The target was ribosomal RNA-processing protein 8 from Amorphochlora amoebiformis.

Target sequence: MLVIDPFRRSRQHNQAMQKKVESVGGADVVTSMSVLNVLPTDSDCLDHIRVCWKAAKPNGLVFFKVWAGSWPMRGTGQGQIHKSKNIWQNNRWASEFKWMITKVFGKNALIFIENNLNLIVVKKAL

Starting nanobody, numbered sequentially along the chain: QVQLVESGGGLVQAGGSLRLSCAASGSISDVFAMGWYRQAPGKQRELVAAIIASDGIIYADSVKGRFTLSRDNAKNTVYLQMNSLKPEDTAVYYCNVTLRDSYWGQGTQVTVSS

Co-folded model of the target and the binder:
Amino acid sequence: MLVIDPFRRSRQHNQAMQKKVESVGGADVVTSMSVLNVLPTDSDCLDHIRVCWKAAKPNGLVFFKVWAGSWPMRGTGQGQIHKSKNIWQNNRWASEFKWMITKVFGKNALIFIENNLNLIVVKKAL
Amino acid sequence: QVQLVESGGGLVQAGGSLRLSCAASGSISDVFAMGWYRQAPGKQRELVAAIIASDGIIYADSVKGRFTLSRDNAKNTVYLQMNSLKPEDTAVYYCNVTLRDSYWGQGTQVTVSS
Repeated sequence: MLVIDPFRRSRQHNQAMQKKVESVGGADVVTSMSVLNVLPTDSDCLDHIRVCWKAAKPNGLVFFKVWAGSWPMRGTGQGQIHKSKNIWQNNRWASEFKWMITKVFGKNALIFIENNLNLIVVKKAL
Repeated sequence: QVQLVESGGGLVQAGGSLRLSCAASGSISDVFAMGWYRQAPGKQRELVAAIIASDGIIYADSVKGRFTLSRDNAKNTVYLQMNSLKPEDTAVYYCNVTLRDSYWGQGTQVTVSS
């Protein structure tokens, strides 16, 4: 299993773990926890999704968990700096990331969205 | 921490059935997925079936229609009903629970003789 978190782990650690996973053909499970919701641009989100895609085996599962904000901003898609200094939140539902995940993983990938958990689960195609 | 207790493996003739169970305990609030993987000798571990939180069940193409994954929420237990077993289903079957981290059972051997 591989956890991808560019904000809580060093760049050097993330690169070393990615190289190790690539050497064994990818991970069975990849998790991305509260990463997409703090990225300020769609380009940054796509770059992160590409890292997760590369880390997963064919038929591997990738989990994207986001925070959609709190009332009244929850799910509005209106971005702001929230609570901690310099922490961006885009306040999006998980479903708002689907088009980017589809773009990276392709049309043949299976995508499940759990509305109440703000979770996206992707099975990487062959 | 999460503890997993697997049971139900064994030896069976082709065409037979087995039921695997996996009971989870410990810090299991907000589980993302529970399910089963398998690894045959000399092969990479592969997903067999997973239940996504409160929605959706994923099956490997090779087991669709033959295997059924179910969940008993009261016991925090998932069951894999394996029907119409084939020799190619022979593998060690591993339970998996995914939250922030993934947790794996010790594995249970399933052997299908022709």

All structures and binding outcomes described here were predicted by computation, and none was measured in an assay.

## Step 1: L99Y

The replacement L99Y, in the binder's CDR3, was predicted to leave binding about the same. The leucine had only grazed target T31, and the tyrosine found no steady partner, so its larger ring added nothing to the interface. Binder I52 also lost contact with target E114. The starting design was retained.

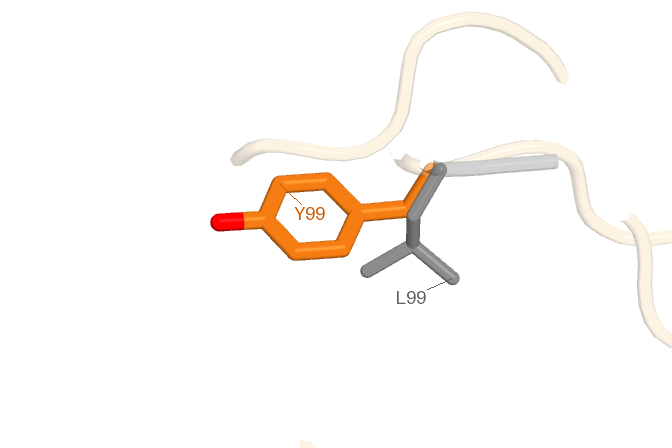
L99Y, with no target residue near enough to draw; close-ups show the old side chain in gray, the new one in orange and target residues in blue. Each close-up shows one of several predicted models, with close polar atoms joined by dashes; the text goes by what most predictions agree on, which may be fewer bonds.

## Step 2: D55N

D55N, in CDR2, made no appreciable difference to predicted binding and was not kept. The aspartate had lain at the margin of target E114, whereas the asparagine made no lasting contact, and binder I52 again lost its packing on E114. Removing a negative charge near a glutamate might have relieved repulsion, but this pair was probably too loosely associated to matter.

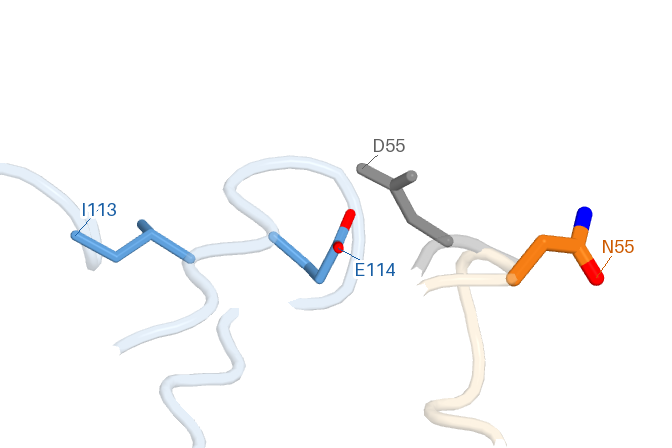
D55N beside target I113 and E114.

## Step 3: A53K

With A53K, also in CDR2, the design was predicted to bind about as well as before. The alanine had packed on target E114, while the lysine rested on target L117 and formed no salt bridge with the glutamate. One contact appeared simply to have been traded for another, and A53 stayed.

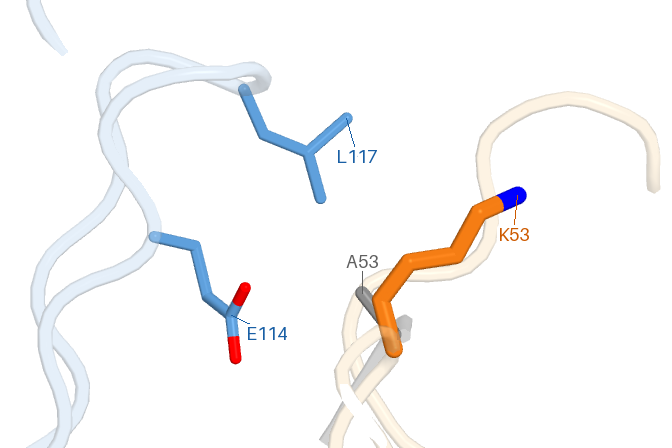
A53K with target E114 and L117.

## Step 4: L99V

L99V, in CDR3, was predicted to impair binding and was discarded. The shorter valine gave up the leucine's faint contact with target T31 and made no steady one of its own. That loss alone was a poor explanation, since tyrosine had lost the same contact without penalty.

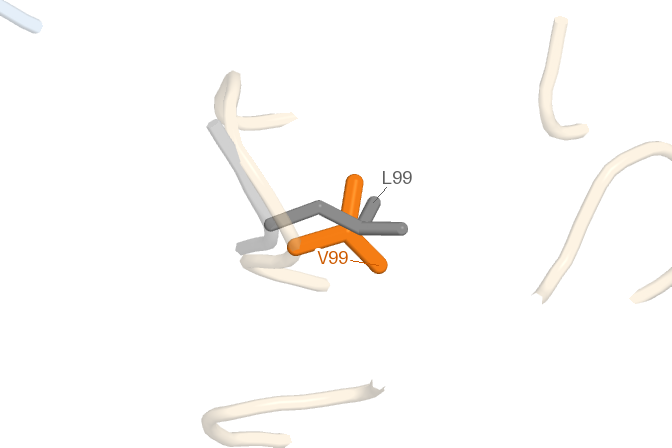
L99V, with no target residue close enough to be drawn.

## Step 5: L99I

The L99I variant was predicted to bind worse, and the starting design remained the best so far. Isoleucine made no steady target contact, and binder I52 came away from target E114, much as with tyrosine. Unlike leucine and tyrosine, however, valine and isoleucine branch at the β-carbon, which suggested that bulk close to the backbone disturbed the shape of CDR3.

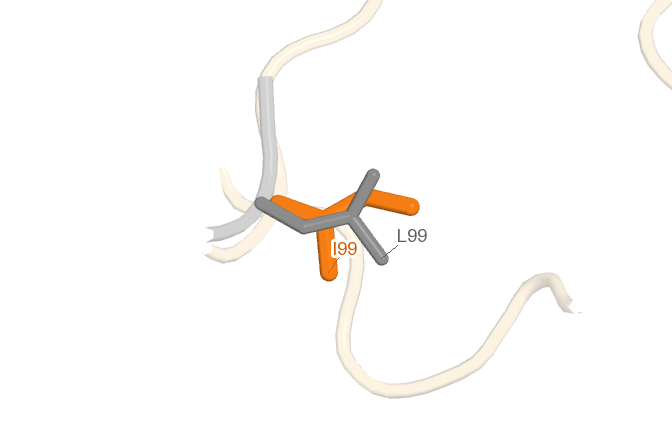
L99I, with no target residue within drawing range.

## Step 6: S54D

S54D, in CDR2, was predicted to impair binding and was not carried forward. The serine had formed a hydrogen bond with target E114. The aspartate had no steady target contact, and the binder adopted a different pose. A carboxylate would be a poor substitute for a hydroxyl here, as it normally cannot donate a hydrogen bond and would repel the glutamate.

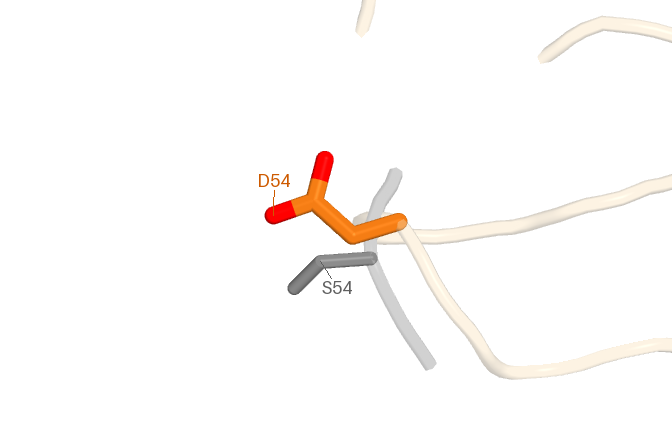
S54D, with the old binder laid onto the new pose and no target residue close enough to be drawn.

## Step 7: S54N

The design carrying S54N was predicted to bind worse, so S54 was retained. The hydrogen bond to target E114 again disappeared and the pose changed. Because asparagine is neutral and can donate hydrogen bonds, charge could not account for both results at this position. The small size of serine and the placement of its hydroxyl probably mattered.

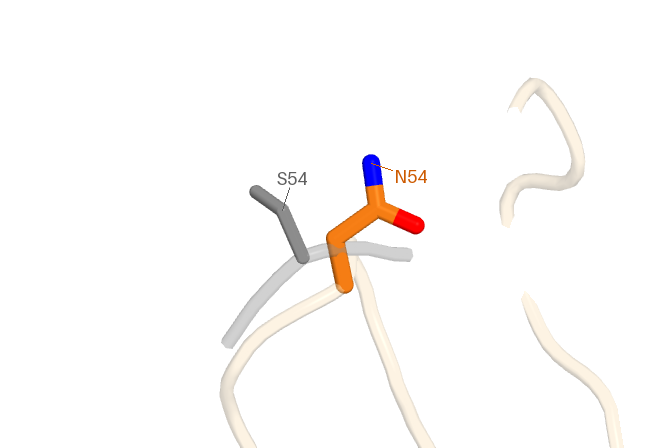
S54N, with the old binder laid onto the new pose and no target residue near enough to draw.

## Step 8: S102P

S102P, in CDR3, was predicted to improve binding. The serine had packed on target M1, and the proline kept that contact while also reaching V29 on a target strand. Binder W104 now packed on V29 as well, and binder F32 on target L117. The nonpolar ring plausibly suited the methionine and valine, and its restricted backbone may have steadied the loop. This variant became the best design so far.

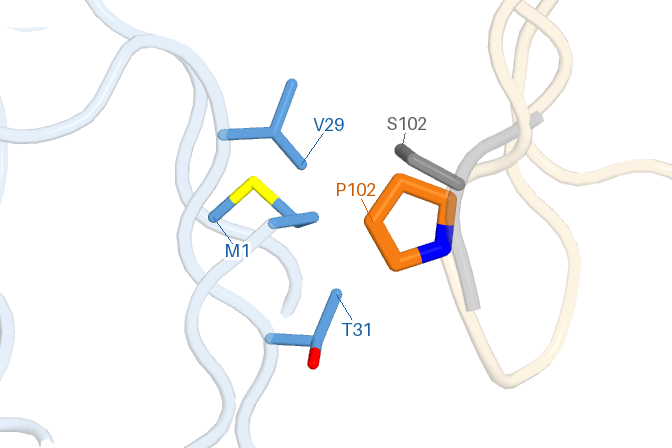
S102P with target M1, V29 and T31.

## Step 9: F32I

F32I, in CDR1, was predicted to impair binding and was dropped. The phenylalanine had spanned target M33, F63, K65, L117 and L119, of which isoleucine reached only F63 and L119. Binder D30 also left target L117, and binder I52 left target F112. New packing of binder I58 on target L110 and a salt bridge from binder R100 to target D5 did not compensate. This largely hydrophobic patch seemed to need the breadth of an aromatic ring.

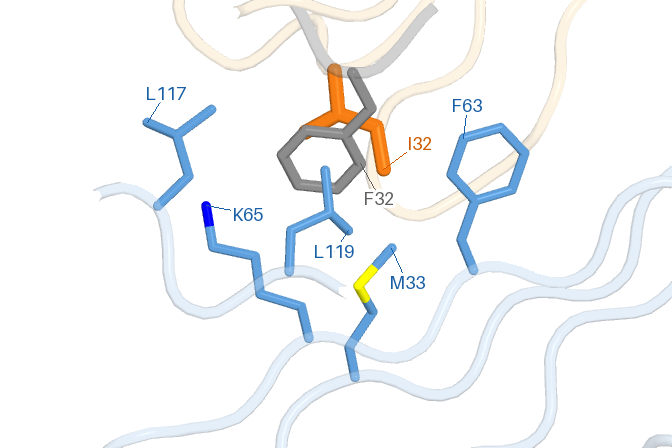
F32I with target M33, F63, K65, L117 and L119.

## Step 10: D30L

Predicted binding was essentially unchanged by D30L, in CDR1. Both the aspartate and the leucine packed on target L117. Although leucine was chemically the closer match, the contact may have been too peripheral for that to count. D30 was kept.

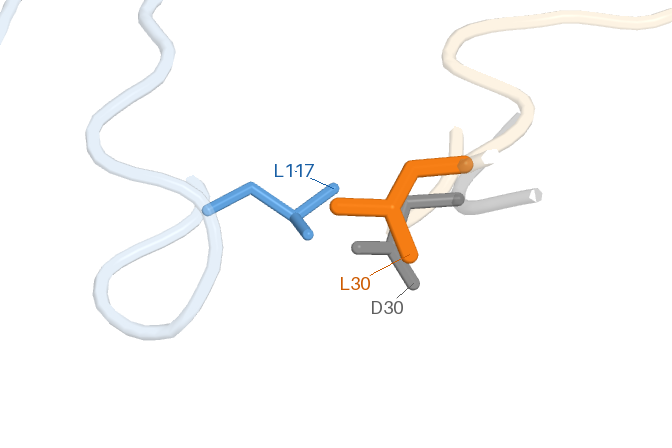
D30L next to target L117.

## Step 11: L99Q

L99Q, in CDR3, was predicted neither to improve nor to impair binding, and was not adopted. A glancing contact with target M33 gave way to one with T31. Binder I58 gained target L110 and binder R100 formed a salt bridge with target D5, while binder D30 and F32 lost target L117 and binder W104 lost target D28. Glutamine has no β-branch, so its tolerance fitted the idea that branching mattered more than polarity here.

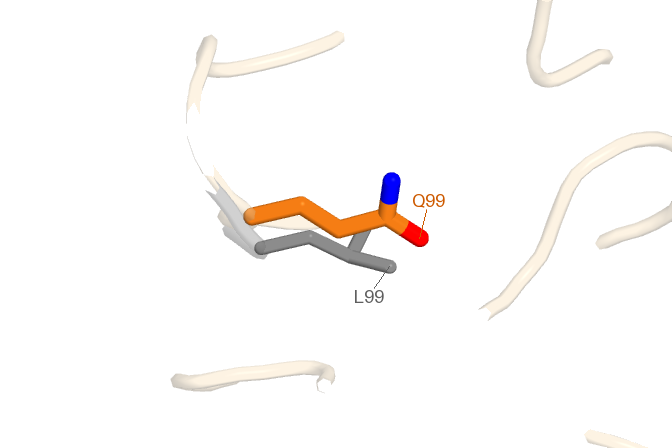
L99Q, with no target residue close enough to be shown.

## Step 12: N96P

N96P, at the base of CDR3, was predicted to impair binding severely and was discarded. The asparagine had only brushed target V29, yet the variant could not be placed on the target with confidence. The cause was probably internal to the binder, since proline lacks a backbone NH and could have disrupted the strand leading into the loop.

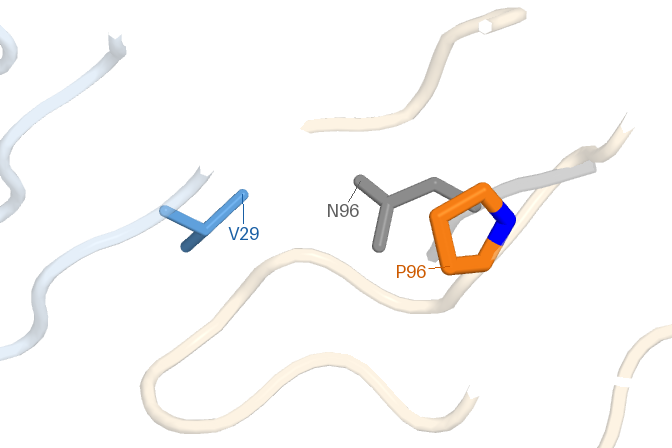
N96P near target V29, with the variant laid onto the earlier design's pose.

## Step 13: P102A

With P102A, in CDR3, the design was predicted to bind worse, and the proline stayed. Alanine kept target M1 but no longer reached V29. Binder W104 also lost V29, binder D30 and F32 lost target L117, and binder R100 approached the like-charged target R9. Since neither serine nor alanine matched proline, the benefit seemed to come from the ring's reach or rigidity rather than from removing a hydroxyl.

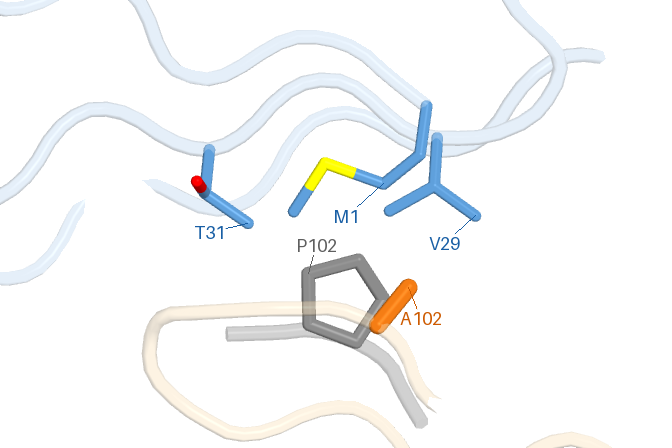
P102A with target M1, V29 and T31.

## Step 14: S54G

The S54G variant, altered in CDR2, was predicted to bind far worse and was set aside. In the best design so far, S54 had made a backbone hydrogen bond with target E114, whereas no reliable pose emerged with glycine. Glycine can form backbone bonds too, but it lacks the hydroxyl and may have loosened the turn. Serine thus appeared to offer a fit that neither larger nor smaller residues reproduced.

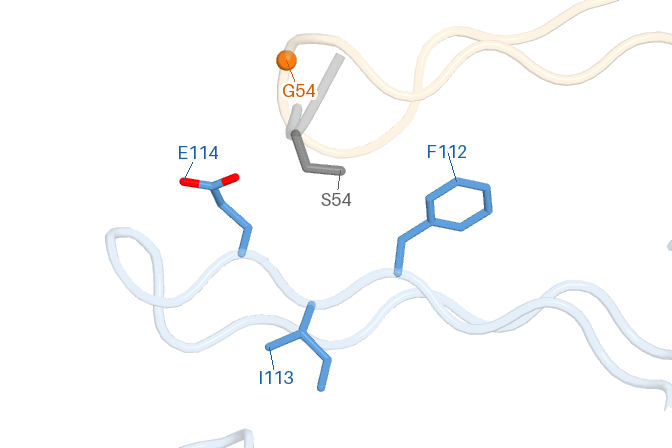
S54G near target F112, I113 and E114, with the variant laid onto the earlier design's pose.

## Step 15: G56S

G56S, in CDR2, had little effect on predicted binding and was not kept. The serine packed on target F112, which the glycine had only skimmed, but binder D30 and F32 lost contact with target L117. The local gain and the more distant losses may have offset each other.

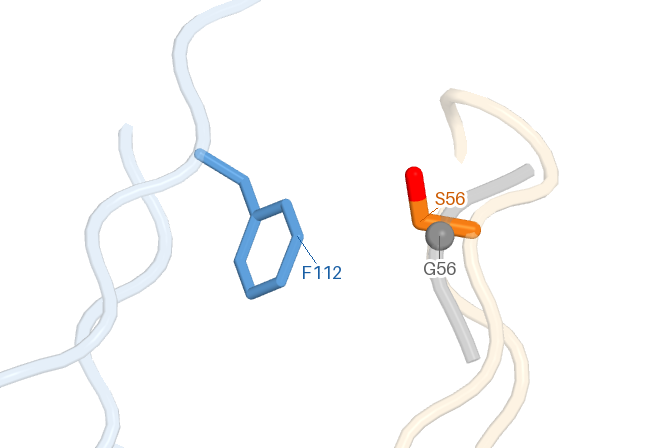
G56S beside target F112.

## Step 16: I52L

The CDR2 replacement I52L was predicted to improve binding. Isoleucine had packed on target F112 and V121, and leucine kept both while adding E114. Binder A53 also gained target L117, and binder R100 formed a salt bridge with target D5. Moving the branch one carbon outward probably let a side chain of the same size lie better against these strand residues. The best design so far now carried S102P+I52L.

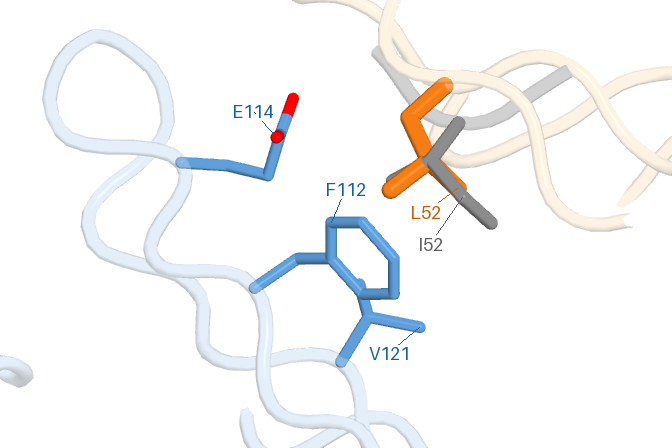
I52L with target F112, E114 and V121.

## Step 17: G56K

G56K, in CDR2, was predicted to improve binding and was added to the best design so far. The glycine had no steady partner in the preceding model, and the lysine only lightly touched target F112, I113 and E114. Meanwhile, binder R100 lost its salt bridge with target D5 and its packing on target R8, and binder D101 lost a salt bridge with target R9. These contacts did not readily explain the gain. Attraction to E114, which serine could not have supplied through charge, was possible, although no salt bridge formed.

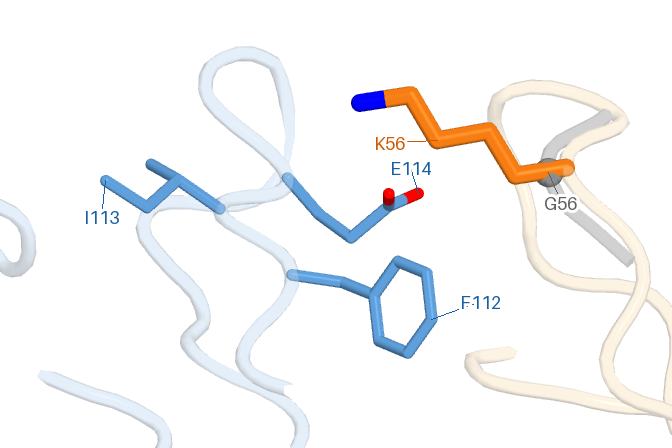
G56K with target F112, I113 and E114.

## Step 18: A53N

Binding was predicted to stay about the same with A53N, in CDR2, so the alanine was retained. Both residues made a backbone hydrogen bond with target E114 and packed on target L117. Together with the lysine result, this suggested that the position contributed mainly through its backbone and accepted varied side chains.

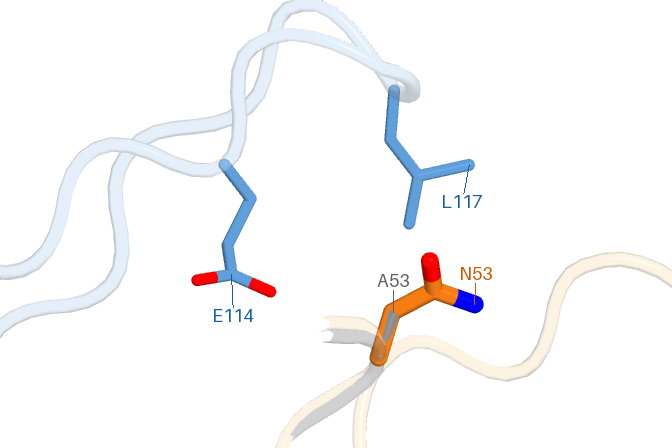
A53N with target E114 and L117.

## Step 19: L52Y

L52Y, in CDR2, was predicted to impair binding greatly and was not kept. The leucine had fitted against target F112, E114 and V121, but the tyrosine variant yielded no dependable model of the complex. A site that accommodated isoleucine and preferred leucine was probably too tight for a long, rigid ring bearing a hydroxyl.

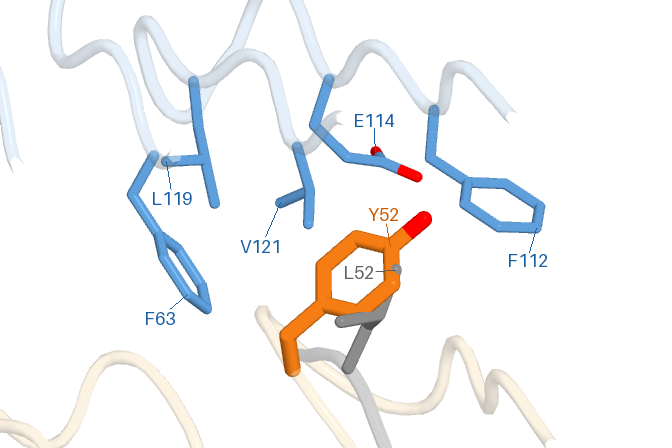
L52Y with target F63, F112, E114, L119 and V121.

## The final design

The best design overall carried I52L+G56K+S102P. It was predicted to bind far better than the starting nanobody, and its interface was modelled with confidence.

Final sequence: QVQLVESGGGLVQAGGSLRLSCAASGSISDVFAMGWYRQAPGKQRELVAAILASDKIIYADSVKGRFTLSRDNAKNTVYLQMNSLKPEDTAVYYCNVTLRDPYWGQGTQVTVSS

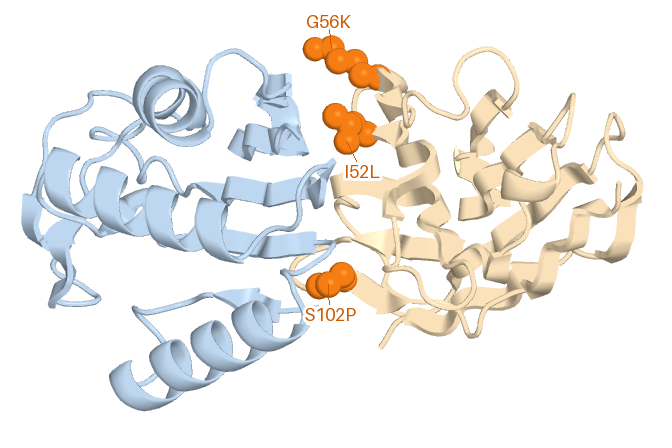
The whole final complex, with the target in pale blue, the binder in pale orange and the side chains that differ from the start as orange spheres.

## What the predictions favored

The predictions favored close packing on the target's largely hydrophobic strands, with a polar anchor at target E114. Binder position 32 was best served by an aromatic ring covering target M33, F63, K65, L117 and L119. Position 52 called for a medium aliphatic side chain, preferably leucine, against target F112, E114 and V121. Position 54 needed serine, hydrogen-bonded to target E114, and position 102 favored proline against target M1 and V29. Lysine was preferred at position 56, for less certain reasons.

Other contacts were present in the final model but were never tested by replacement. Binder A33 and T98 packed on target F63, binder I58 on target F112 and K123, and binder R100 made a backbone hydrogen bond with target T31. From the binder's framework, R45 formed a salt bridge with target D28, Y37 and W104 packed on that same residue, and L47 lay against target L61 and K123.

The replacements tried at binder positions 30, 53 and 55 made little predicted difference. The predictions argued against a smaller aliphatic residue at 32, a bulky ring at 52, aspartate, asparagine or glycine at 54, proline at 96, β-branched residues at 99, and exchanging the proline at 102 for serine or alanine.